Designing a minibinder against B9 domain-containing protein 1

The target is B9 domain-containing protein 1 from green plants.

Target sequence: MAKAEASFFTVIVTGQIEFADIPSCDNAYCKYAIVHGDDWTHLDGPEDGISQITRKTSSGPEQKLVWNFPVEVTYKATNAFGWPQLILSVYEIDAMGRDIIKGYGCVHLPIASGNFVRTVPLYKPLSASIAQQFINWATGRPAEFSNPKFPAMGEGREVTRVQSTGHASVALNVITKDMATFGYSEAKGAAVRVAI

Starting binder: SNGDIKEDLEEIFEEIIEEVEEFIEEHKDDPDLKIKVEQFAIDRLFEALMEIKEEYGNDKEVLEKFPDMAEKVFEIVEELLKENQ

This is the structural model for those sequences.
Amino acid sequence: MAKAEASFFTVIVTGQIEFADIPSCDNAYCKYAIVHGDDWTHLDGPEDGISQITRKTSSGPEQKLVWNFPVEVTYKATNAFGWPQLILSVYEIDAMGRDIIKGYGCVHLPIASGNFVRTVPLYKPLSASIAQQFINWATGRPAEFSNPKFPAMGEGREVTRVQSTGHASVALNVITKDMATFGYSEAKGAAVRVAI
Amino acid sequence: SNGDIKEDLEEIFEEIIEEVEEFIEEHKDDPDLKIKVEQFAIDRLFEALMEIKEEYGNDKEVLEKFPDMAEKVFEIVEELLKENQ
């Protein structure tokens, strides 16, 4: 009887963008957006947000731009392709009131239930080709475009075309429902692939 | 706004191109012009991506059209730089 089996699985995410560590930046806010594939349906919560401006609290080592800005979303999907990704951008406001982009980063939402903390490298693309790859990836362009191995490509051919600006810390709590019916065992493998 | 994605993307495209043209004119004697113009266009496109995502979320049309628009912007930037060397 098909009525007893789920026709989709559900992913519930609650978490926060905790802070960023950007040595060249004294005050900043962040924006987030979540991107996912066509077979994913947004059910609840804001898929994007803009944090408050924060400042480093004192001079010295371990200064951080602390936001603790919430990320709370719910999705349903029929397959694991196009797994949602959180895209971050960080902006500093200069003395003239202009927003200066200090870095971009992205991270897949965790593929298994649990509590996770993700260190998200922040970079500025220095070339049009790398920027295009990031944009293609962030918008879920056809499967032939792979995830830019954005800091992991430090060994790669495009290393001189990005500038590392720091990192952000994102805490994510994930609850999944009915994943076993649609690929729960794939979730274990996908966690390894996401790290790549 | 009316939320017409095509109209919004066309406005963003035209705005970015105008801003790039102005940036080139203001910096045409700068020996680092190419690098600076590319960086300017990259920053504007990323800002536009986040603004569009804020307004439309993960709308399929946005996700399909934005990367094509970005490609066109980079192509035009390259053409403009050749004209102003």
């Amino acid at each position: 009887m098909a009525k007893a089996e789920a026709s989709f699985f559900t992913v519930i995410v609650t978490g926060q963008i905790e802070f960023a560590d950007i040595p060249s930046c004294d005050n900043a806010y962040c924006k987030y957006a979540i991107v996912h594939g066509d077979d994913w349906t947004h059910l609840d919560g804001p898929e994007d947000g803009i944090s408050q401006i924060t400042r480093k609290t004192s001079s010295g080592p371990e200064q951080k731009l602390v936001w603790n800005f919430p990320v709370e979303v719910t999705y349903k999907a029929t397959n694991a392709f196009g797994w949602p990704q959180l895209i971050l951008s960080v902006y500093e406001i200069d003395a003239m009131g202009r927003d200066i982009i200090k870095g971009y980063g992205c991270v897949h939402l965790p593929i298994a239930s649990g509590n996770f903390v993700r260190t998200v490298p922040l970079y500025k693309p220095l070339s049009a080709s790398i920027a295009q790859q990031f944009i293609n990836w962030a918008t879920g362009r056809p499967a032939e475009f792979s995830n830019p191995k954005f800091p992991a490509m430090g060994e790669g051919r495009e290393v001189t075309r990005v500038q590392s600006t720091g990192h952000a810390s994102v805490a994510l709590n994930v609850i999944t429902k009915d994943m076993a019916t649609f690929g729960y065992s794939e979730a274990k493998g996908a966690a390894v692939r996401v790290a790549i | 706004s009316n939320g017409d994605i095509k109209e919004d993307l066309e406005e963003i495209f035209e705005e970015i191109i105008e801003e790039v043209e102005e940036f080139i004119e203001e910096h045409k004697d700068d020996p680092d012009l190419k690098i600076k113009v590319e960086q300017f266009a990259i920053d504007r496109l990323f800002e536009a991506l986040m603004e569009i995502k804020e307004e439309y979320g993960n709308d399929k049309e946005v996700l399909e059209k934005f990367p094509d628009m970005a490609e066109k912007v980079f192509e035009i930037v390259e053409e403009l730089l050749k004209e102003n060397q």

However plausible they look, all the structures and binding effects here were computed, not measured.

Trial 1. K53E + K60F changed two binder lysines: Lys53 hydrogen-bonded to the backbone of target Ile34, and Lys60 rested against target Asp38. The variant was predicted to perform on par with the starting design, which remained the running best. Glu53 formed a salt bridge with target Lys31, while Phe60 found no lasting partner, so gains and losses may have cancelled.

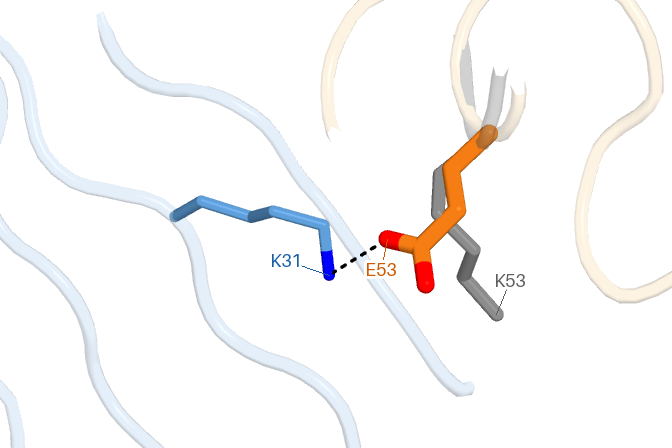
K53E beside target Lys31, with the old side chain gray, the new one orange and target residues blue. These views use one predicted model apiece and draw its polar contacts as dashes; the text counts only contacts that most of the models share.

Trial 2. F23Y added a hydroxyl to a ring in the binder's first helix that had no steady hold on the target. In the model it seemed not to matter for binding, and it was dropped. Tyr23 also stayed out of contact, probably explaining the tie.

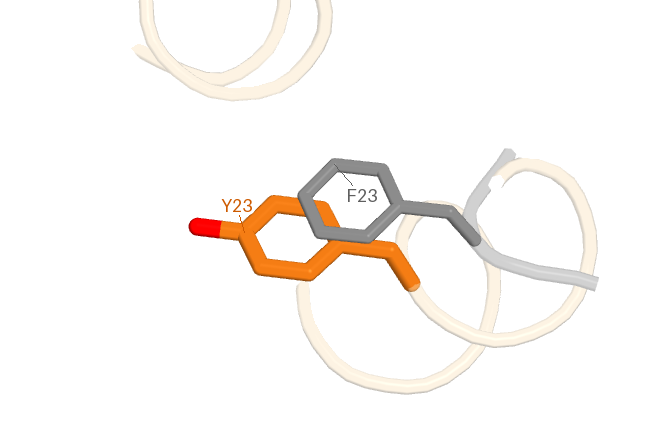
F23Y, with no target residue near enough to draw.

Trial 3. D43I replaced an aspartate in the binder's second helix that lay against target Ile101. The prediction was that binding would be compromised. The variant could not be placed reliably on the target, hinting that a branched hydrophobic residue fits poorly here despite the neighboring isoleucine.

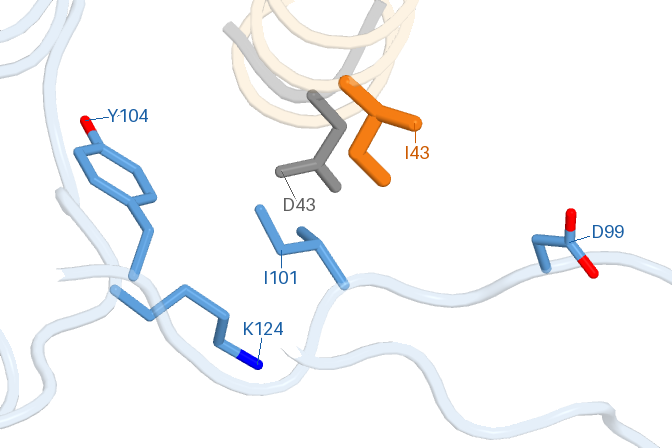
D43I with target Asp99, Ile101, Tyr104 and Lys124.

Trial 4. N58K + L63M altered the binder's loop residue Asn58, which hydrogen-bonded to target Ile34, His36 and Glu47, and third-helix Leu63, which touched target Thr139. The modelled binder gripped about as firmly as the running best and was not kept. Lys58 lost those bonds and Met63 only grazed Thr139, though a new salt bridge from binder Asp43 to target Lys124 may have compensated.

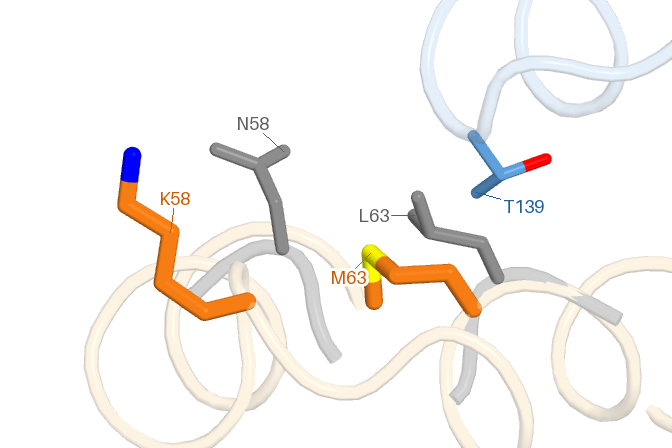
N58K + L63M with target Thr139.

Trial 5. Q39W replaced a second-helix glutamine that hydrogen-bonded to the backbone of target Pro125. Its predicted affinity trailed that of the running best. No dependable binding mode emerged; perhaps the large indole was hard to fit so near the target's main chain.

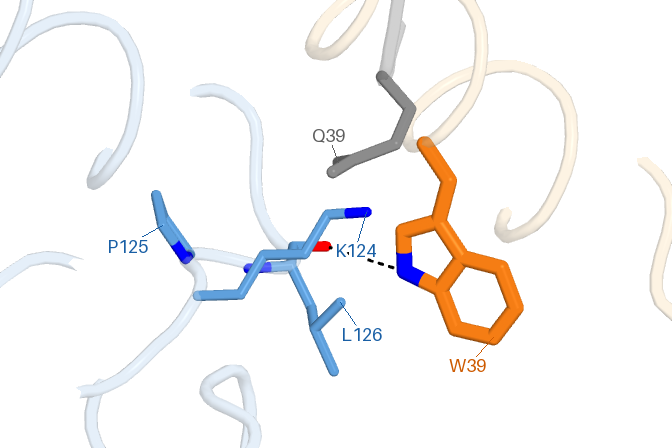
Q39W with target Lys124, Pro125 and Leu126.

Trial 6. M50L shortened a second-helix side chain lying across the target's strand residues Lys31, Tyr32 and Ala33. The variant was predicted to perform about as well as the running best and was set aside. Leu50 reached only Lys31, but the bridge from binder Asp43 to target Lys124 reappeared, possibly offsetting the lost packing.

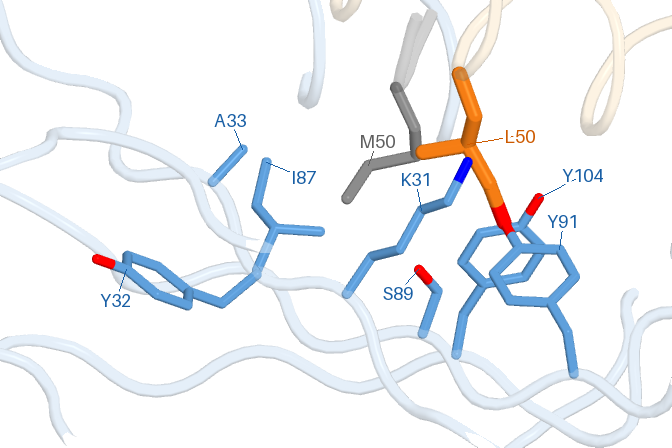
M50L with target residues including Lys31, Tyr32 and Ala33.

Trial 7. I42L + E54I changed binder Ile42, nestled against target Pro125, Ser127 and Ala131, and binder Glu54, which sat near the like-charged target Asp48. The pair seemed to hurt predicted binding badly. Without a trustworthy model of the complex, neither substitution could be singled out.

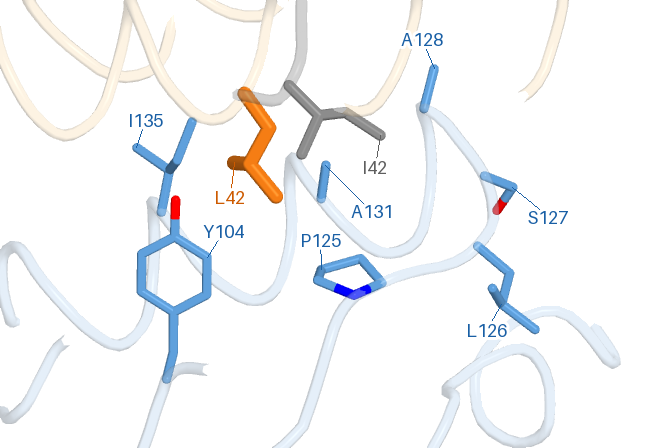
I42L with target residues including Pro125, Ser127 and Ala131.

Trial 8. K53F put an aromatic ring in place of the binder lysine bonded to the backbone of target Ile34. Binding was predicted to improve greatly, and this became the running best. Phe53 packed against target Ala33, Val35 and Ile87. Covering these nonpolar strand residues was probably worth much more than the lysine's hydrogen bond.

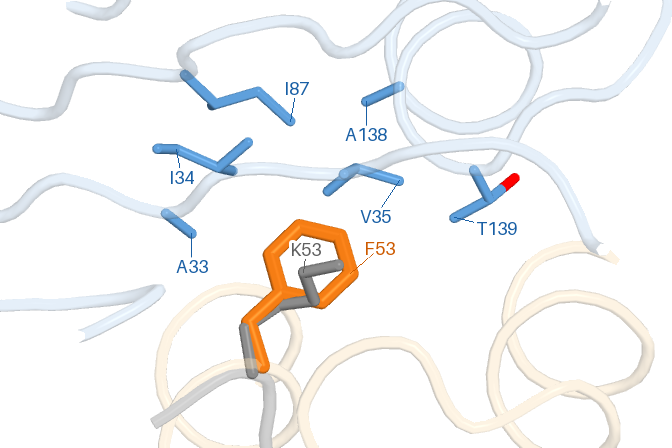
K53F with target residues including Ala33, Val35 and Ile87.

Trial 9. D43S trimmed the binder aspartate that leaned on target Ile101. The resulting binder was expected to grip less firmly than the running best. Ser43 only brushed target Ile101 and Tyr104, suggesting that in this setting the smaller residue gave up contact without replacing it.

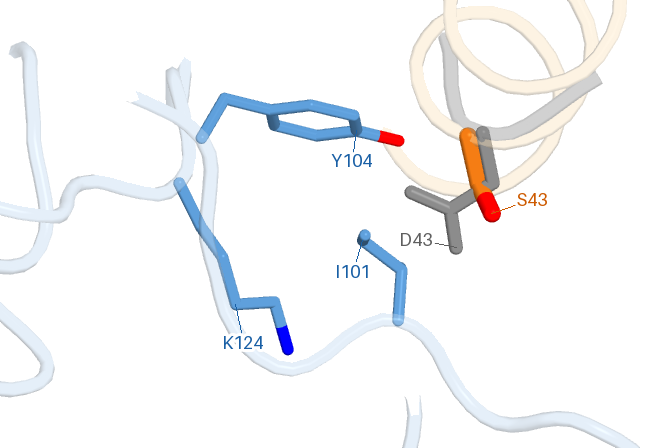
D43S with target Ile101, Tyr104 and Lys124.

Trial 10. F46I + M50F + E64K changed three binder residues. Phe46 touched target Tyr104, Pro125, Ala131, Phe134 and Ile135; Met50 touched Lys31, Tyr32 and Ser89; and Glu64 made a backbone hydrogen bond to Arg141. Predicted affinity exceeded that of the running best, and all three were carried forward. Ile46 let go of Ala131 and Ile135, Phe50 spread onto Ala33, Ile87 and Leu88, and Lys64 kept the backbone bond. Shifting aromatic bulk toward the target's strands may have helped, though no substitution was tested alone.

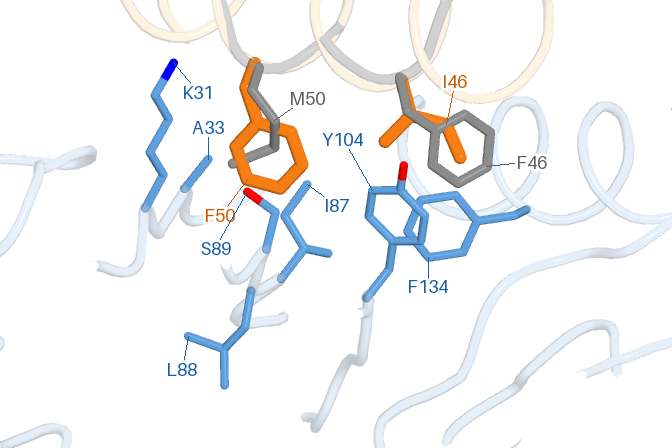
M50F and F46I with target residues including Lys31, Ile87, Tyr104 and Phe134.

Trial 11. E47K + P67A replaced binder Glu47, which skimmed target Tyr91, and binder Pro67, which touched target Thr139 and Arg141 and made a backbone hydrogen bond to Gln132. The variant was predicted to outperform the running best and took its place. Lys47 lay along Tyr91 and formed a salt bridge with target Asp99, while Ala67 kept the Gln132 and Arg141 contacts. Either the charge pairing or removing a proline from the third helix could have contributed.

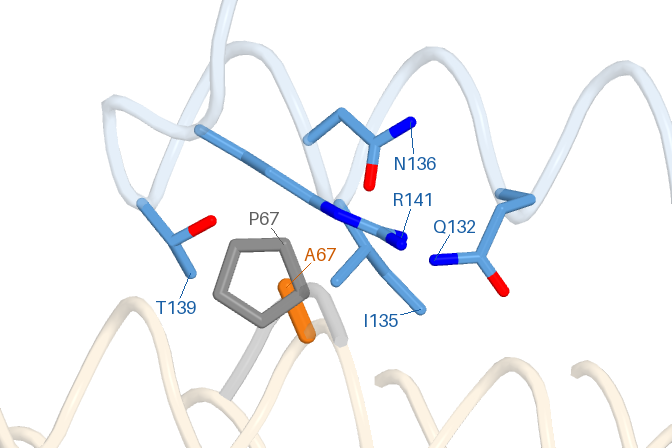
P67A with target residues including Gln132, Thr139 and Arg141.

Trial 12. L49F + F53H + A67S altered binder Leu49, which grazed target Phe134, Ala138 and Thr139; Phe53, on the Ala33, Val35 and Ile87 patch; and Ala67, beside Gln132 and Arg141. Together they seemed to hurt binding in the model. Phe49 packed on target Ile87, Ala138 and Thr139, and Ser67 hydrogen-bonded to Asn136. His53 bonded to target Ile34 and Asp48 but abandoned Val35 and Ile87, a plausible cost that the other changes kept from being isolated.

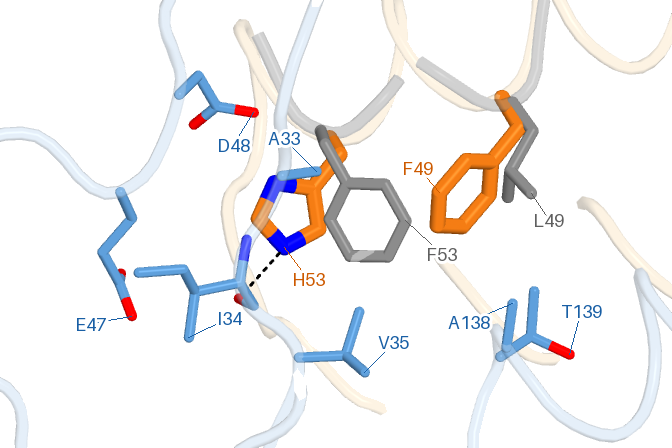
F53H and L49F with target residues including Ala33, Val35, Asp48 and Thr139.

Trial 13. F74L removed a third-helix ring that covered target Ala128, Ala131 and Gln132. Binding was expected to suffer. Leu74 reached only Ala128, suggesting that this stretch of target helix, with its small alanines, needs a broad side chain to cover it.

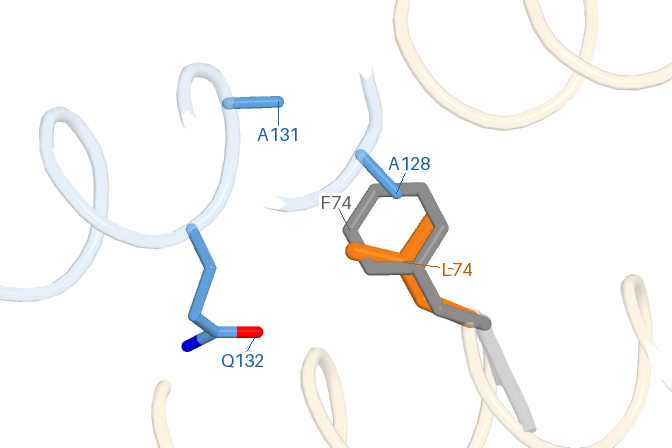
F74L with target Ala128, Ala131 and Gln132.

Trial 14. E38F + D68W + E71Y made three acidic binder residues aromatic. Glu38 touched target Ser127 and hydrogen-bonded to the Ala128 backbone, while Asp68 and Glu71 formed salt bridges with target Arg141. The predicted grip was far weaker than that of the running best. Phe38 merely packed on Ala128, Trp68 made no stable contact, and Tyr71 retained only a backbone bond to Gln132. Losing the hydrogen bond and both bridges was the likely cause.

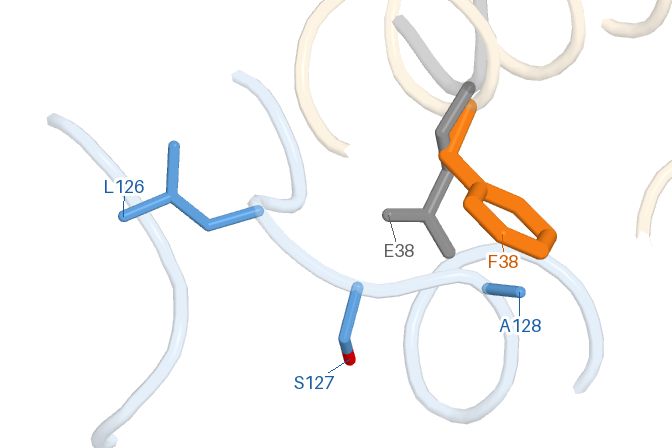
E38F with target Leu126, Ser127 and Ala128.

Trial 15. D29N + D43S changed binder Asp29, in a loop with no steady target contact, and Asp43, which by now engaged target Ile101, Tyr104 and Lys124. Computed affinity exceeded that of the running best, and both substitutions were kept. Asn29 stayed clear, but Ser43 packed on target Ile100 and Ile101 and hydrogen-bonded to the latter's backbone. Binder Phe23 and Phe40 also reached target Arg98. Since D43S alone fared worse in trial 9, its effect probably depended on D29N or the intervening substitutions.

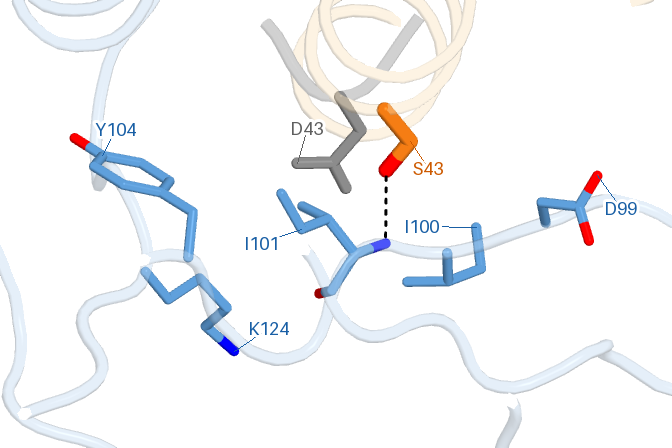
D43S with target residues including Ile100, Ile101 and Lys124.

Trial 16. S43L + F53T + A67Y replaced binder Ser43, against target Ile100 and Ile101; Phe53, against Ala33, Val35 and Ile87; and Ala67, against Gln132, Thr139 and Arg141. The variant was predicted to perform far worse than the running best. Its placement was too uncertain to read contacts, but crowding two small sites and removing the Phe53 ring were all possible causes.

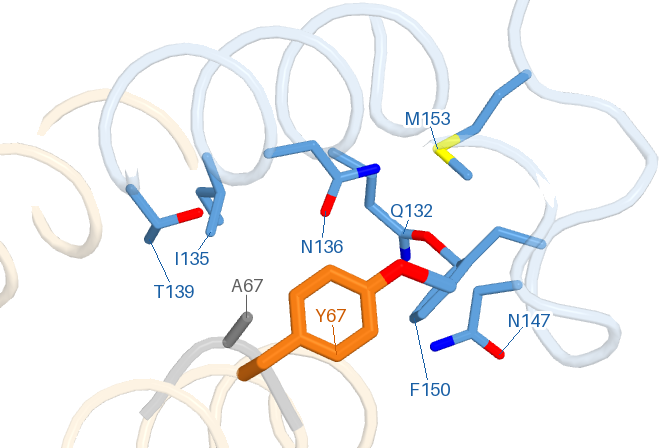
A67Y with target residues including Gln132, Ile135, Asn136 and Thr139.

Trial 17. I42D + L45Q + N58W changed binder Ile42, packed on target Pro125, Ser127, Ala128 and Ala131; Leu45, just touching Ile135; and Asn58, hydrogen-bonded to Ile34 and His36. The combination seemed to hurt predicted binding severely. No convincing complex formed in the model. Putting a charge into the largely nonpolar site at 42 was one suspect among the three.

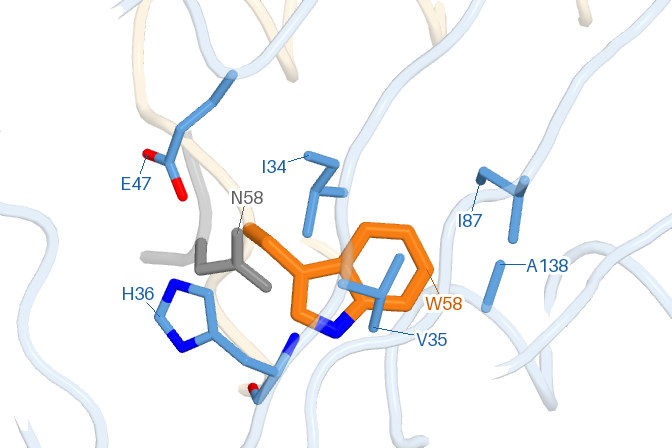
N58W laid onto the earlier design's pose, with target residues including Ile34, His36 and Glu47.

The best design overall came from trial 15 and carried D29N + D43S + F46I + E47K + M50F + K53F + E64K + P67A. It was predicted to bind far better than the start, with a confidently modelled interface.

Final binder: SNGDIKEDLEEIFEEIIEEVEEFIEEHKNDPDLKIKVEQFAISRLIKALFEIFEEYGNDKEVLKKFADMAEKVFEIVEELLKENQ

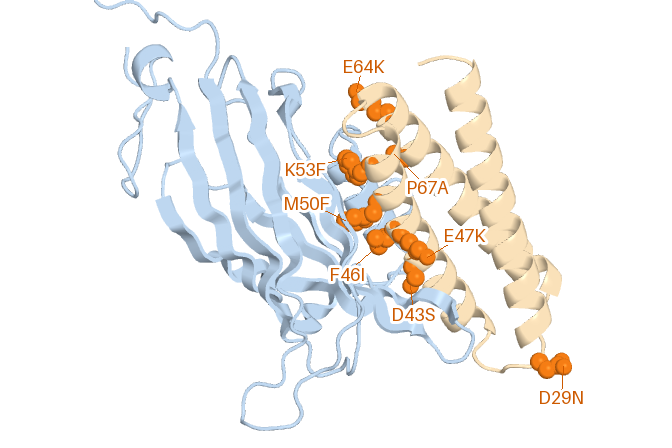
The final complex, with the target pale blue, the binder pale orange and side chains that differ from the start as orange spheres.

For this target, the predictions favor broad nonpolar coverage from the binder's second and third helices. Phe53 over target Ala33, Val35 and Ile87 had the clearest support, with Phe50 covering the adjoining strand surface. Phe74 suited the target helix at Ala128, Ala131 and Gln132, and isoleucines at binder positions 42 and 46 packed near target Pro125 and Tyr104, respectively.

Around that core, the favored designs paired binder Lys47 with target Asp99, and binder Asp68 and Glu71 with target Arg141. They had a small, polar residue at binder position 43, serine only in the later setting, and alanine at 67. The predictions argue against isoleucine at 43, tryptophan at 39 and leucine at 74. More tentatively, since these came in combinations, they discourage replacing Ile42, putting polar residues at 53, or trading the acidic partners of target Arg141 for aromatic rings.